Single-residue replacements in a nanobody directed at a bacterial YdhG-like domain-containing protein

Target, YdhG-like domain-containing protein: MRRAKPAGEKPPAKKTATKKAVSKNENKTQPTAASVEAFIDGVENETRRRDSRTLLTLMKKITGEPPKMWGASMIGFGKYRYKYESGREGEFFLTGFSPRAASLSVYILPGYEDNSDLLAKLGKHKTGKSCLYINKLEDVDLGVLEKLIARSVAHMRKTYRV

Starting nanobody (VHH, 120 residues): QVQLQESGGGLVQPGGSLRLSCAASGSNFSGSLMGWYRQAPGKQREQVATILDDGLANYADSVKGRFTISRDNAKNTVYLQMNSLKPEDTAVYYCNALRLDRRRGPIDSWGQGTQVTVSS

Residues are numbered sequentially along each chain, not by an antibody scheme. All structures and outcomes here are computed, and none has been tested by experiment.

The site is mostly helical and draws on two stretches of the target. One presents T54, T57, L58, K61 and I62, and the other runs from E138 through L142, E146, K147, A150, R151 and A154 to R157. In the starting model, target K61 receives side-chain hydrogen bonds from nanobody Y37 and N96 and a salt bridge from D108, while nanobody Q47 and T50 hydrogen-bond to its backbone. CDR2 lies along the target from E146 to R157, and CDR3 reaches from T54 and L58 across to E138 and L142. Each variant carries one replacement and is compared with the parent, meaning the best design up to that point.

(1) D53E lengthens an acidic CDR2 side chain that forms a salt bridge with target K147. Predicted binding is much weaker, and the starting design remains the parent. The variant has no reliably modelled binding mode, so its contacts cannot be read. Since the charge is unchanged, the extra methylene may put the carboxylate out of position for the salt bridge in this parent.

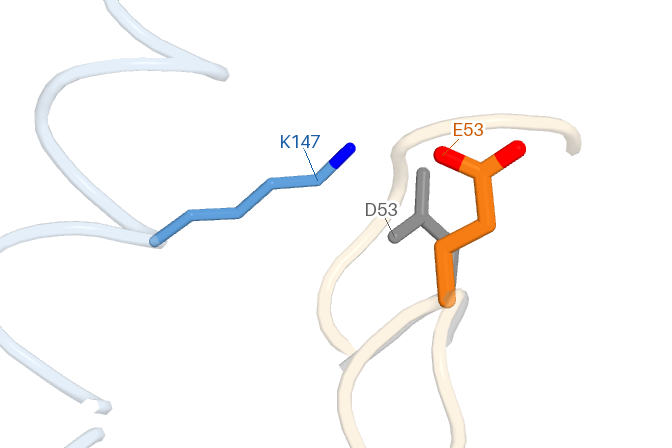
D53E beside target K147, with the old side chain in gray, the new one in orange and target residues in blue, as in all the close-ups. Dashes in these pictures mark polar contacts in a single prediction; the text counts only contacts that most of the models share.

(2) L100I alters a CDR3 leucine that rests against target L58 and L142. The replacement is expected to reduce affinity sharply and is dropped. No dependable complex emerges. Isoleucine is as hydrophobic as leucine but branches closer to the backbone, which suggests that this nonpolar patch is sensitive to side-chain shape.

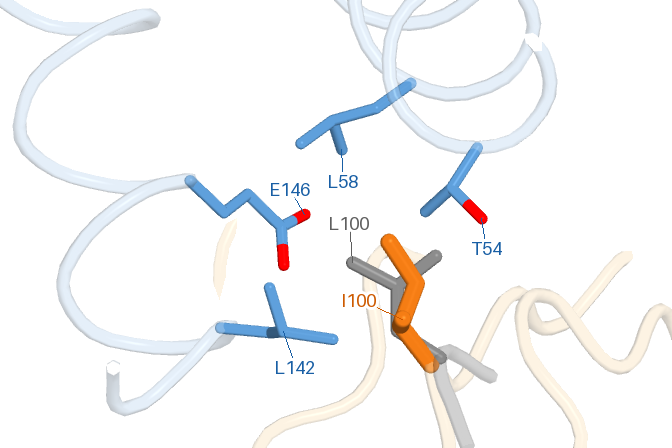
L100I with target T54, L58, L142 and E146.

(3) L33M changes a CDR1 residue in contact with target K61. This is expected to help, and the variant becomes the parent. M33 keeps the K61 contact and also reaches target E146, although nanobody N58 loses its hydrogen bond to the backbone of target I62. The longer, flexible methionine probably fills the space between the two stretches of the site more fully.

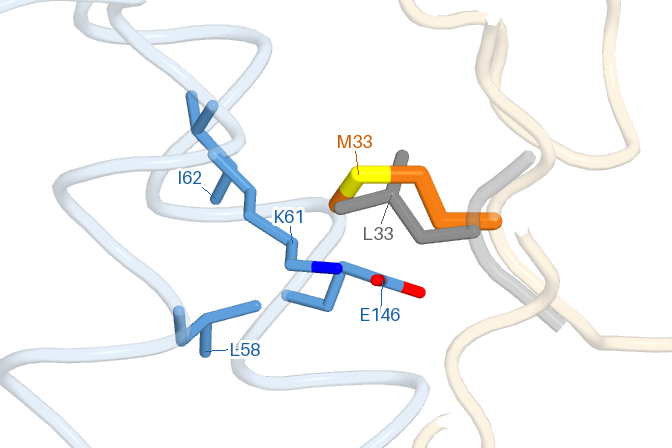
L33M with target L58, K61, I62 and E146.

(4) R102Y replaces a CDR3 arginine that lies against target E138 and hydrogen-bonds to its backbone. A large loss of affinity is predicted, so R102 stays. The placement of the variant is too uncertain to interpret. Arginine offers hydrogen-bond donors at the end of a flexible chain, and its charge suits an acidic neighbor; a rigid, neutral tyrosine may be unable to play either part.

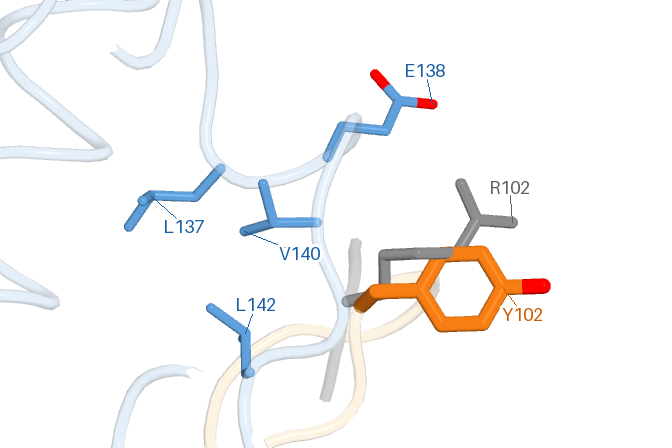
R102Y laid onto the parent's pose, with target L137, E138, V140 and L142.

(5) L52I exchanges isomers at a CDR2 position that, in the current parent, touches target E146 and A150. Predicted binding is much stronger, and I52 is carried forward with M33. The isoleucine retains those contacts and adds target K147, while nanobody N58 now settles against target I62 and T63. The beta-branched side chain seems to fit the helix surface formed by the small A150 and the aliphatic stems of E146 and K147, perhaps seating the rest of CDR2 better as well.

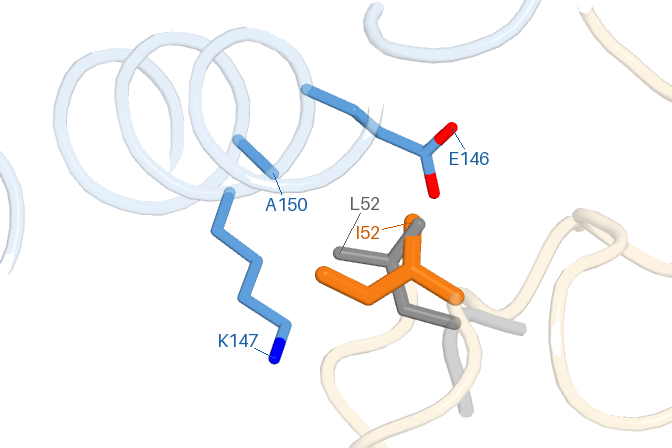
L52I with target E146, K147 and A150.

(6) L98K puts a lysine in place of the CDR3 leucine that sits on target T57, L58 and K61. It is expected to hurt badly and is not kept. Modelling does not settle on a trustworthy arrangement. A likely explanation is that the replacement removes a compact hydrophobic partner for L58 and brings a positive charge close to that of K61.

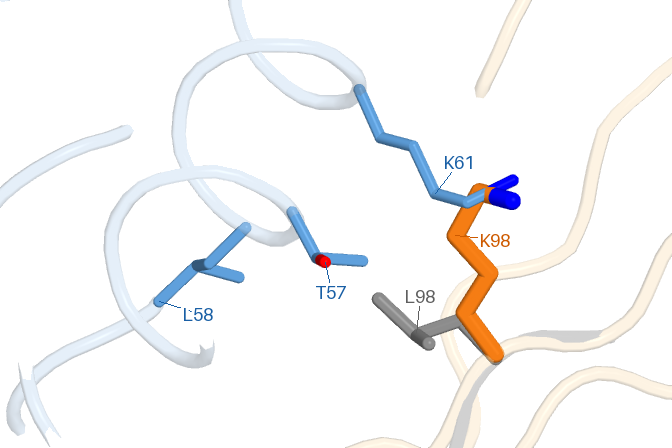
L98K laid onto the parent's pose, with target T57, L58 and K61.

(7) P106A removes the ring of a CDR3 proline that contacts target T54 and T57. The replacement is expected to enhance affinity, and the parent now carries M33, I52 and A106. Alanine touches T57 but no longer T54, so the contacts do not account for the gain. Freeing the backbone from the constraint of proline may let the loop sit more comfortably.

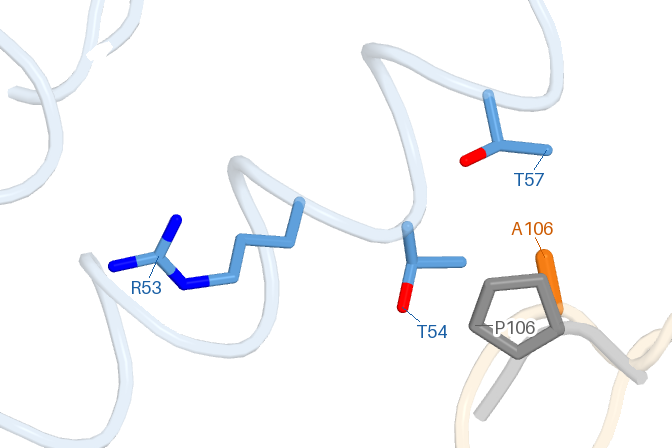
P106A with target R53, T54 and T57.

(8) D54W concerns a CDR2 aspartate that began in a salt bridge with target R151 and now rests against K147. The variant is predicted to bind far more weakly than the parent, which is retained. Its position on the target cannot be assigned with confidence. Tryptophan may be too bulky here, and it also removes a negative charge from a basic part of the helix.

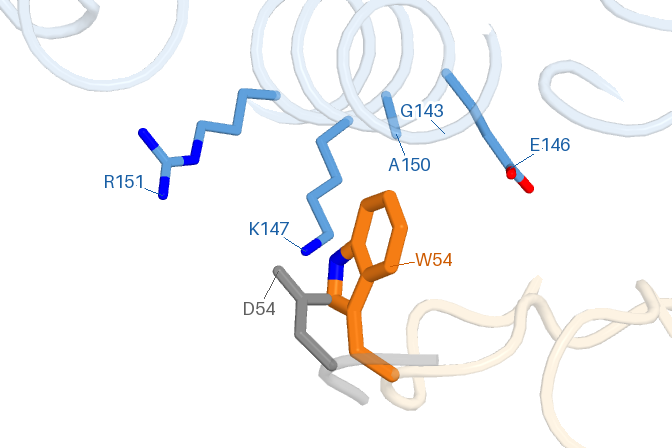
D54W with target G143, E146, K147, A150 and R151.

(9) N96W replaces the CDR3 asparagine that hydrogen-bonds to target K61. Predicted affinity falls steeply, and the variant is set aside. W96 lies against K61 without the hydrogen bond. Elsewhere, nanobody T50 loses its bond to the K61 backbone, Q47 its packing against K61, and N58 its packing against target I62. The indole appears to crowd the lysine and disturb the polar network around it.

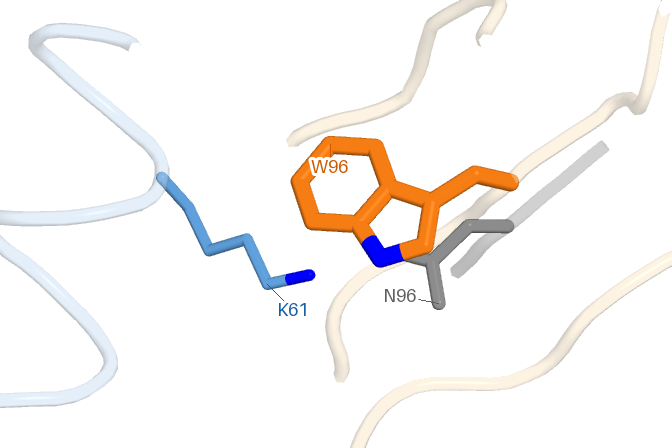
N96W with target K61.

(10) L100F introduces an aromatic ring where the CDR3 leucine now touches target L58, L142 and E146. This is expected to hurt considerably, so the leucine remains. F100 still meets L58 and L142 but trades E146 for target T54, a shift that does not by itself explain so large a loss. Taken with L100I, the result suggests that the patch needs the size and branching of leucine, and that hydrophobicity is not enough.

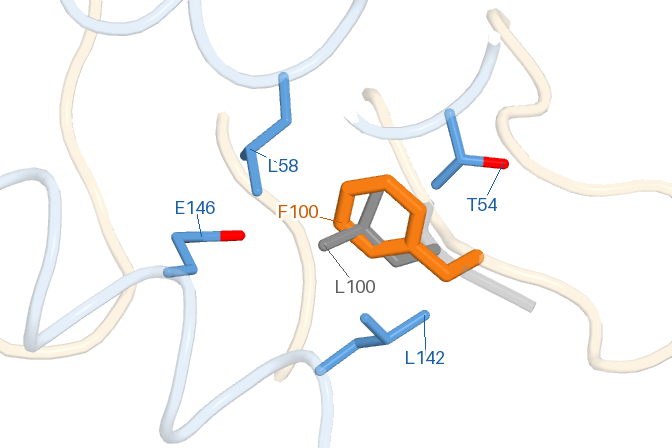
L100F with target T54, L58, L142 and E146.

(11) I52N makes a polar residue of the CDR2 isoleucine that lies on target E146, K147 and A150. Predicted binding is much weaker, and I52 is kept. N52 only grazes E146 and A150, and nanobody D53 ends up near the like charge of E146. Nanobody N58 also loses its packing against target I62 and T63, as does Q47 against K61. Position 52 thus seems to serve as a nonpolar anchor that helps to hold its neighbors in place.

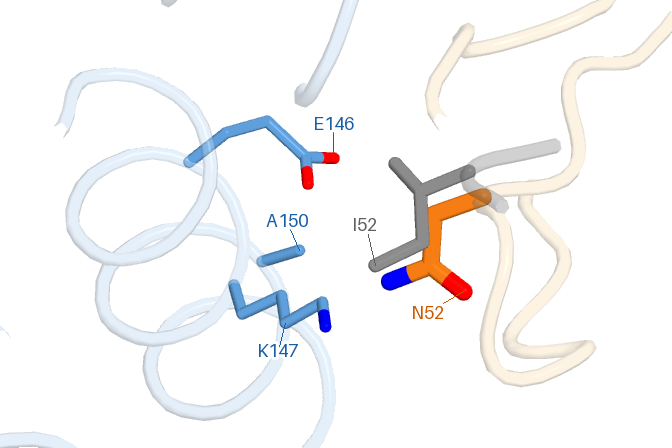
I52N with target E146, K147 and A150.

(12) L98F enlarges the CDR3 side chain in contact with target T57, L58 and K61. The replacement is expected to reduce affinity and is not adopted. F98 touches the same residues, nanobody L100 gains target T54, and nanobody K64 gains a hydrogen bond to the backbone of target V162. However, the contacts of Q47, T50 and N58 that were lost with N96W are lost again. The ring probably shifts the nanobody around K61, although keeping the position nonpolar appears less costly than introducing lysine.

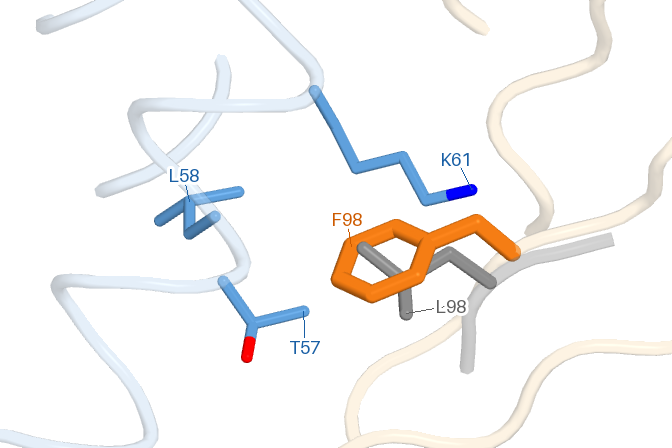
L98F with target T57, L58 and K61.

(13) M33I shortens the CDR1 methionine, which in this parent spans target K61, I62 and E146. Binding is predicted to be weaker, and M33 stays. I33 reaches only E146, and nanobody L98 loses contact with target L58. Both leucine and isoleucine fare worse than methionine here, consistent with a need for a long, unbranched side chain that can touch both sides of the site.

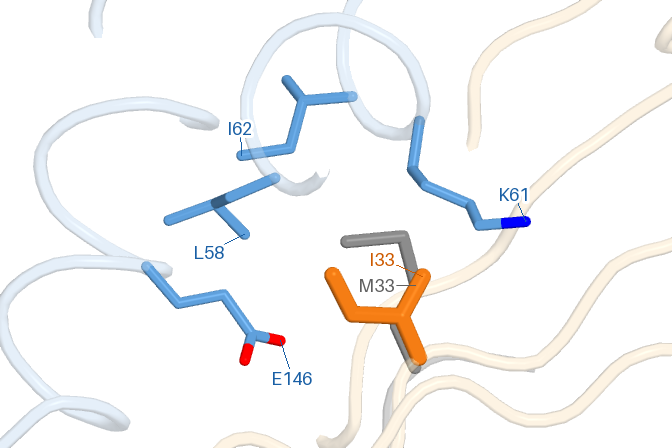
M33I with target L58, K61, I62 and E146.

(14) N96R places an arginine at the CDR3 position that hydrogen-bonds to target K61. It is expected to reduce affinity greatly, leaving the parent unchanged. The calculation yields no credible docked structure. Arginine is much longer than asparagine and would put a cation beside the lysine instead of a hydrogen-bond acceptor, so both crowding and repulsion are plausible.

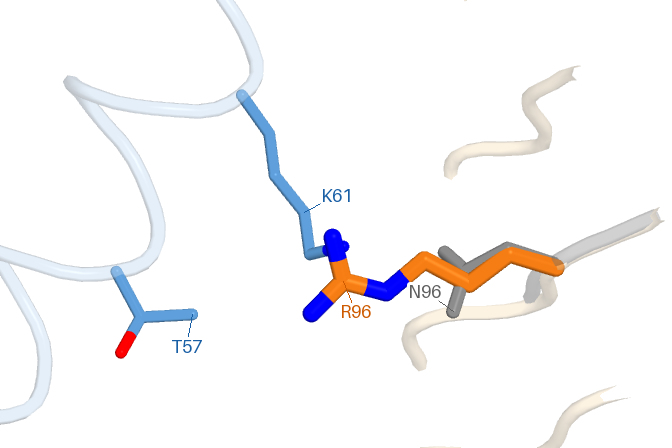
N96R laid onto the parent's pose, with target T57 and K61.

(15) L56R changes a CDR2 leucine that covers target A150, R151 and A154. Predicted binding weakens drastically, and the replacement is discarded. How the variant would sit remains unresolved. The alanines offer a shallow nonpolar surface suited to leucine, whereas arginine would probably cover it poorly and be repelled by R151.

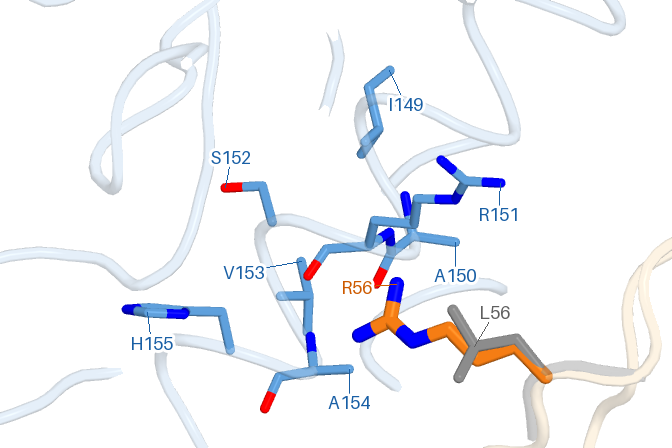
L56R laid onto the parent's pose, with the target segment from I149 to H155.

(16) D53E is made again, now in the parent carrying M33, I52 and A106, where the aspartate only brushes target K147. Predicted binding is essentially unchanged, and D53 is retained. E53 makes marginal contact with target E146 and K147. The contrast with variant 1 probably reflects the parent: the salt bridge is no longer present, so there is little for the longer side chain to disrupt.

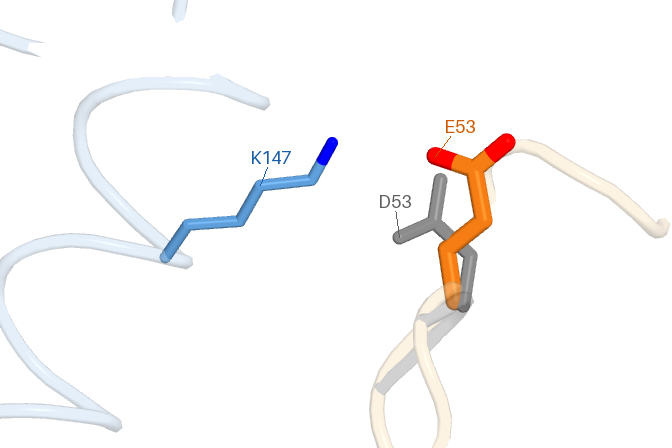
D53E with target K147.

(17) D101V swaps a CDR3 aspartate that lightly touches target L142 for a small hydrophobic residue. The replacement is expected neither to help nor to hurt appreciably, and it is not carried forward. V101 stays just as far at the margin of L142, while nanobody R103 picks up a contact with target E138. The position seems too peripheral for this change in chemistry to matter much.

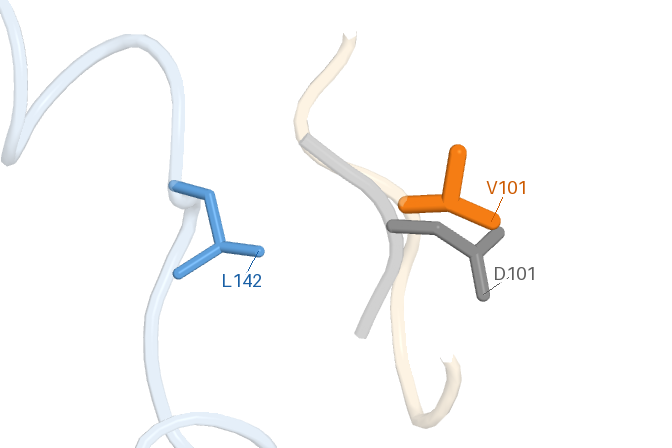
D101V with target L142.

(18) N96Y substitutes tyrosine for the CDR3 asparagine that hydrogen-bonds to target K61. Predicted binding is far weaker, and N96 is kept. Y96 rests against the lysine without a hydrogen bond, and nanobody Q47, T50 and N58 lose the same contacts as with N96W. Tryptophan, arginine and tyrosine are all larger than asparagine, which suggests that there is room here only for a small partner for K61.

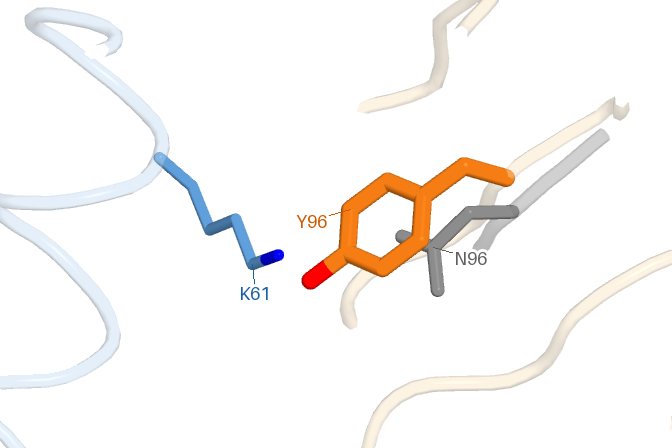
N96Y with target K61.

The best design overall combines L33M, L52I and P106A. Its interface is modelled with confidence, and its predicted binding is much stronger than that of the starting nanobody.

Final nanobody: QVQLQESGGGLVQPGGSLRLSCAASGSNFSGSMMGWYRQAPGKQREQVATIIDDGLANYADSVKGRFTISRDNAKNTVYLQMNSLKPEDTAVYYCNALRLDRRRGAIDSWGQGTQVTVSS

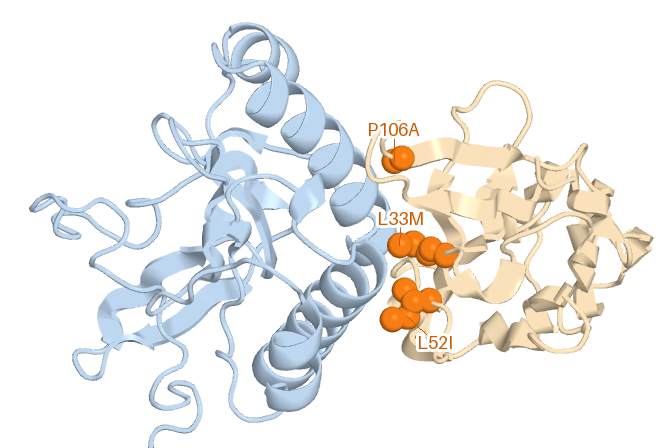
The whole final complex, with the target in pale blue, the nanobody in pale orange and the side chains that differ from the start as orange spheres.

The predictions favor a binder that encloses target K61 in a close polar network. Nanobody N96, Y37 and D108 engage the lysine side chain, and Q47 and T50 its backbone, with N58 bonding nearby to target T63 and R157. Of these positions only 96 was varied, and it favors the small asparagine over aromatic or basic residues.

Around this network, the predictions favor aliphatic side chains of particular shapes: methionine at 33 to span target K61, I62 and E146, isoleucine at 52 against E146, K147 and A150, leucine at 56 over A150 and A154, and leucines at 98 and 100 on the surface around L58 and L142. Toward the edges, they favor arginine at 102 near the target backbone at E138 to V140, aspartate at 54 beside K147, and alanine over proline at 106. Position 101 tolerates valine, and position 53 tolerates glutamate only in the later parent. The changes to avoid, on these predictions, are aromatic rings at 54, 96, 98, 100 and 102, new positive charges beside target K61 or R151, and a polar residue at 52. Even an exchange of leucine for isoleucine needs checking at each position, since it is expected to help greatly at 52 and to hurt greatly at 100.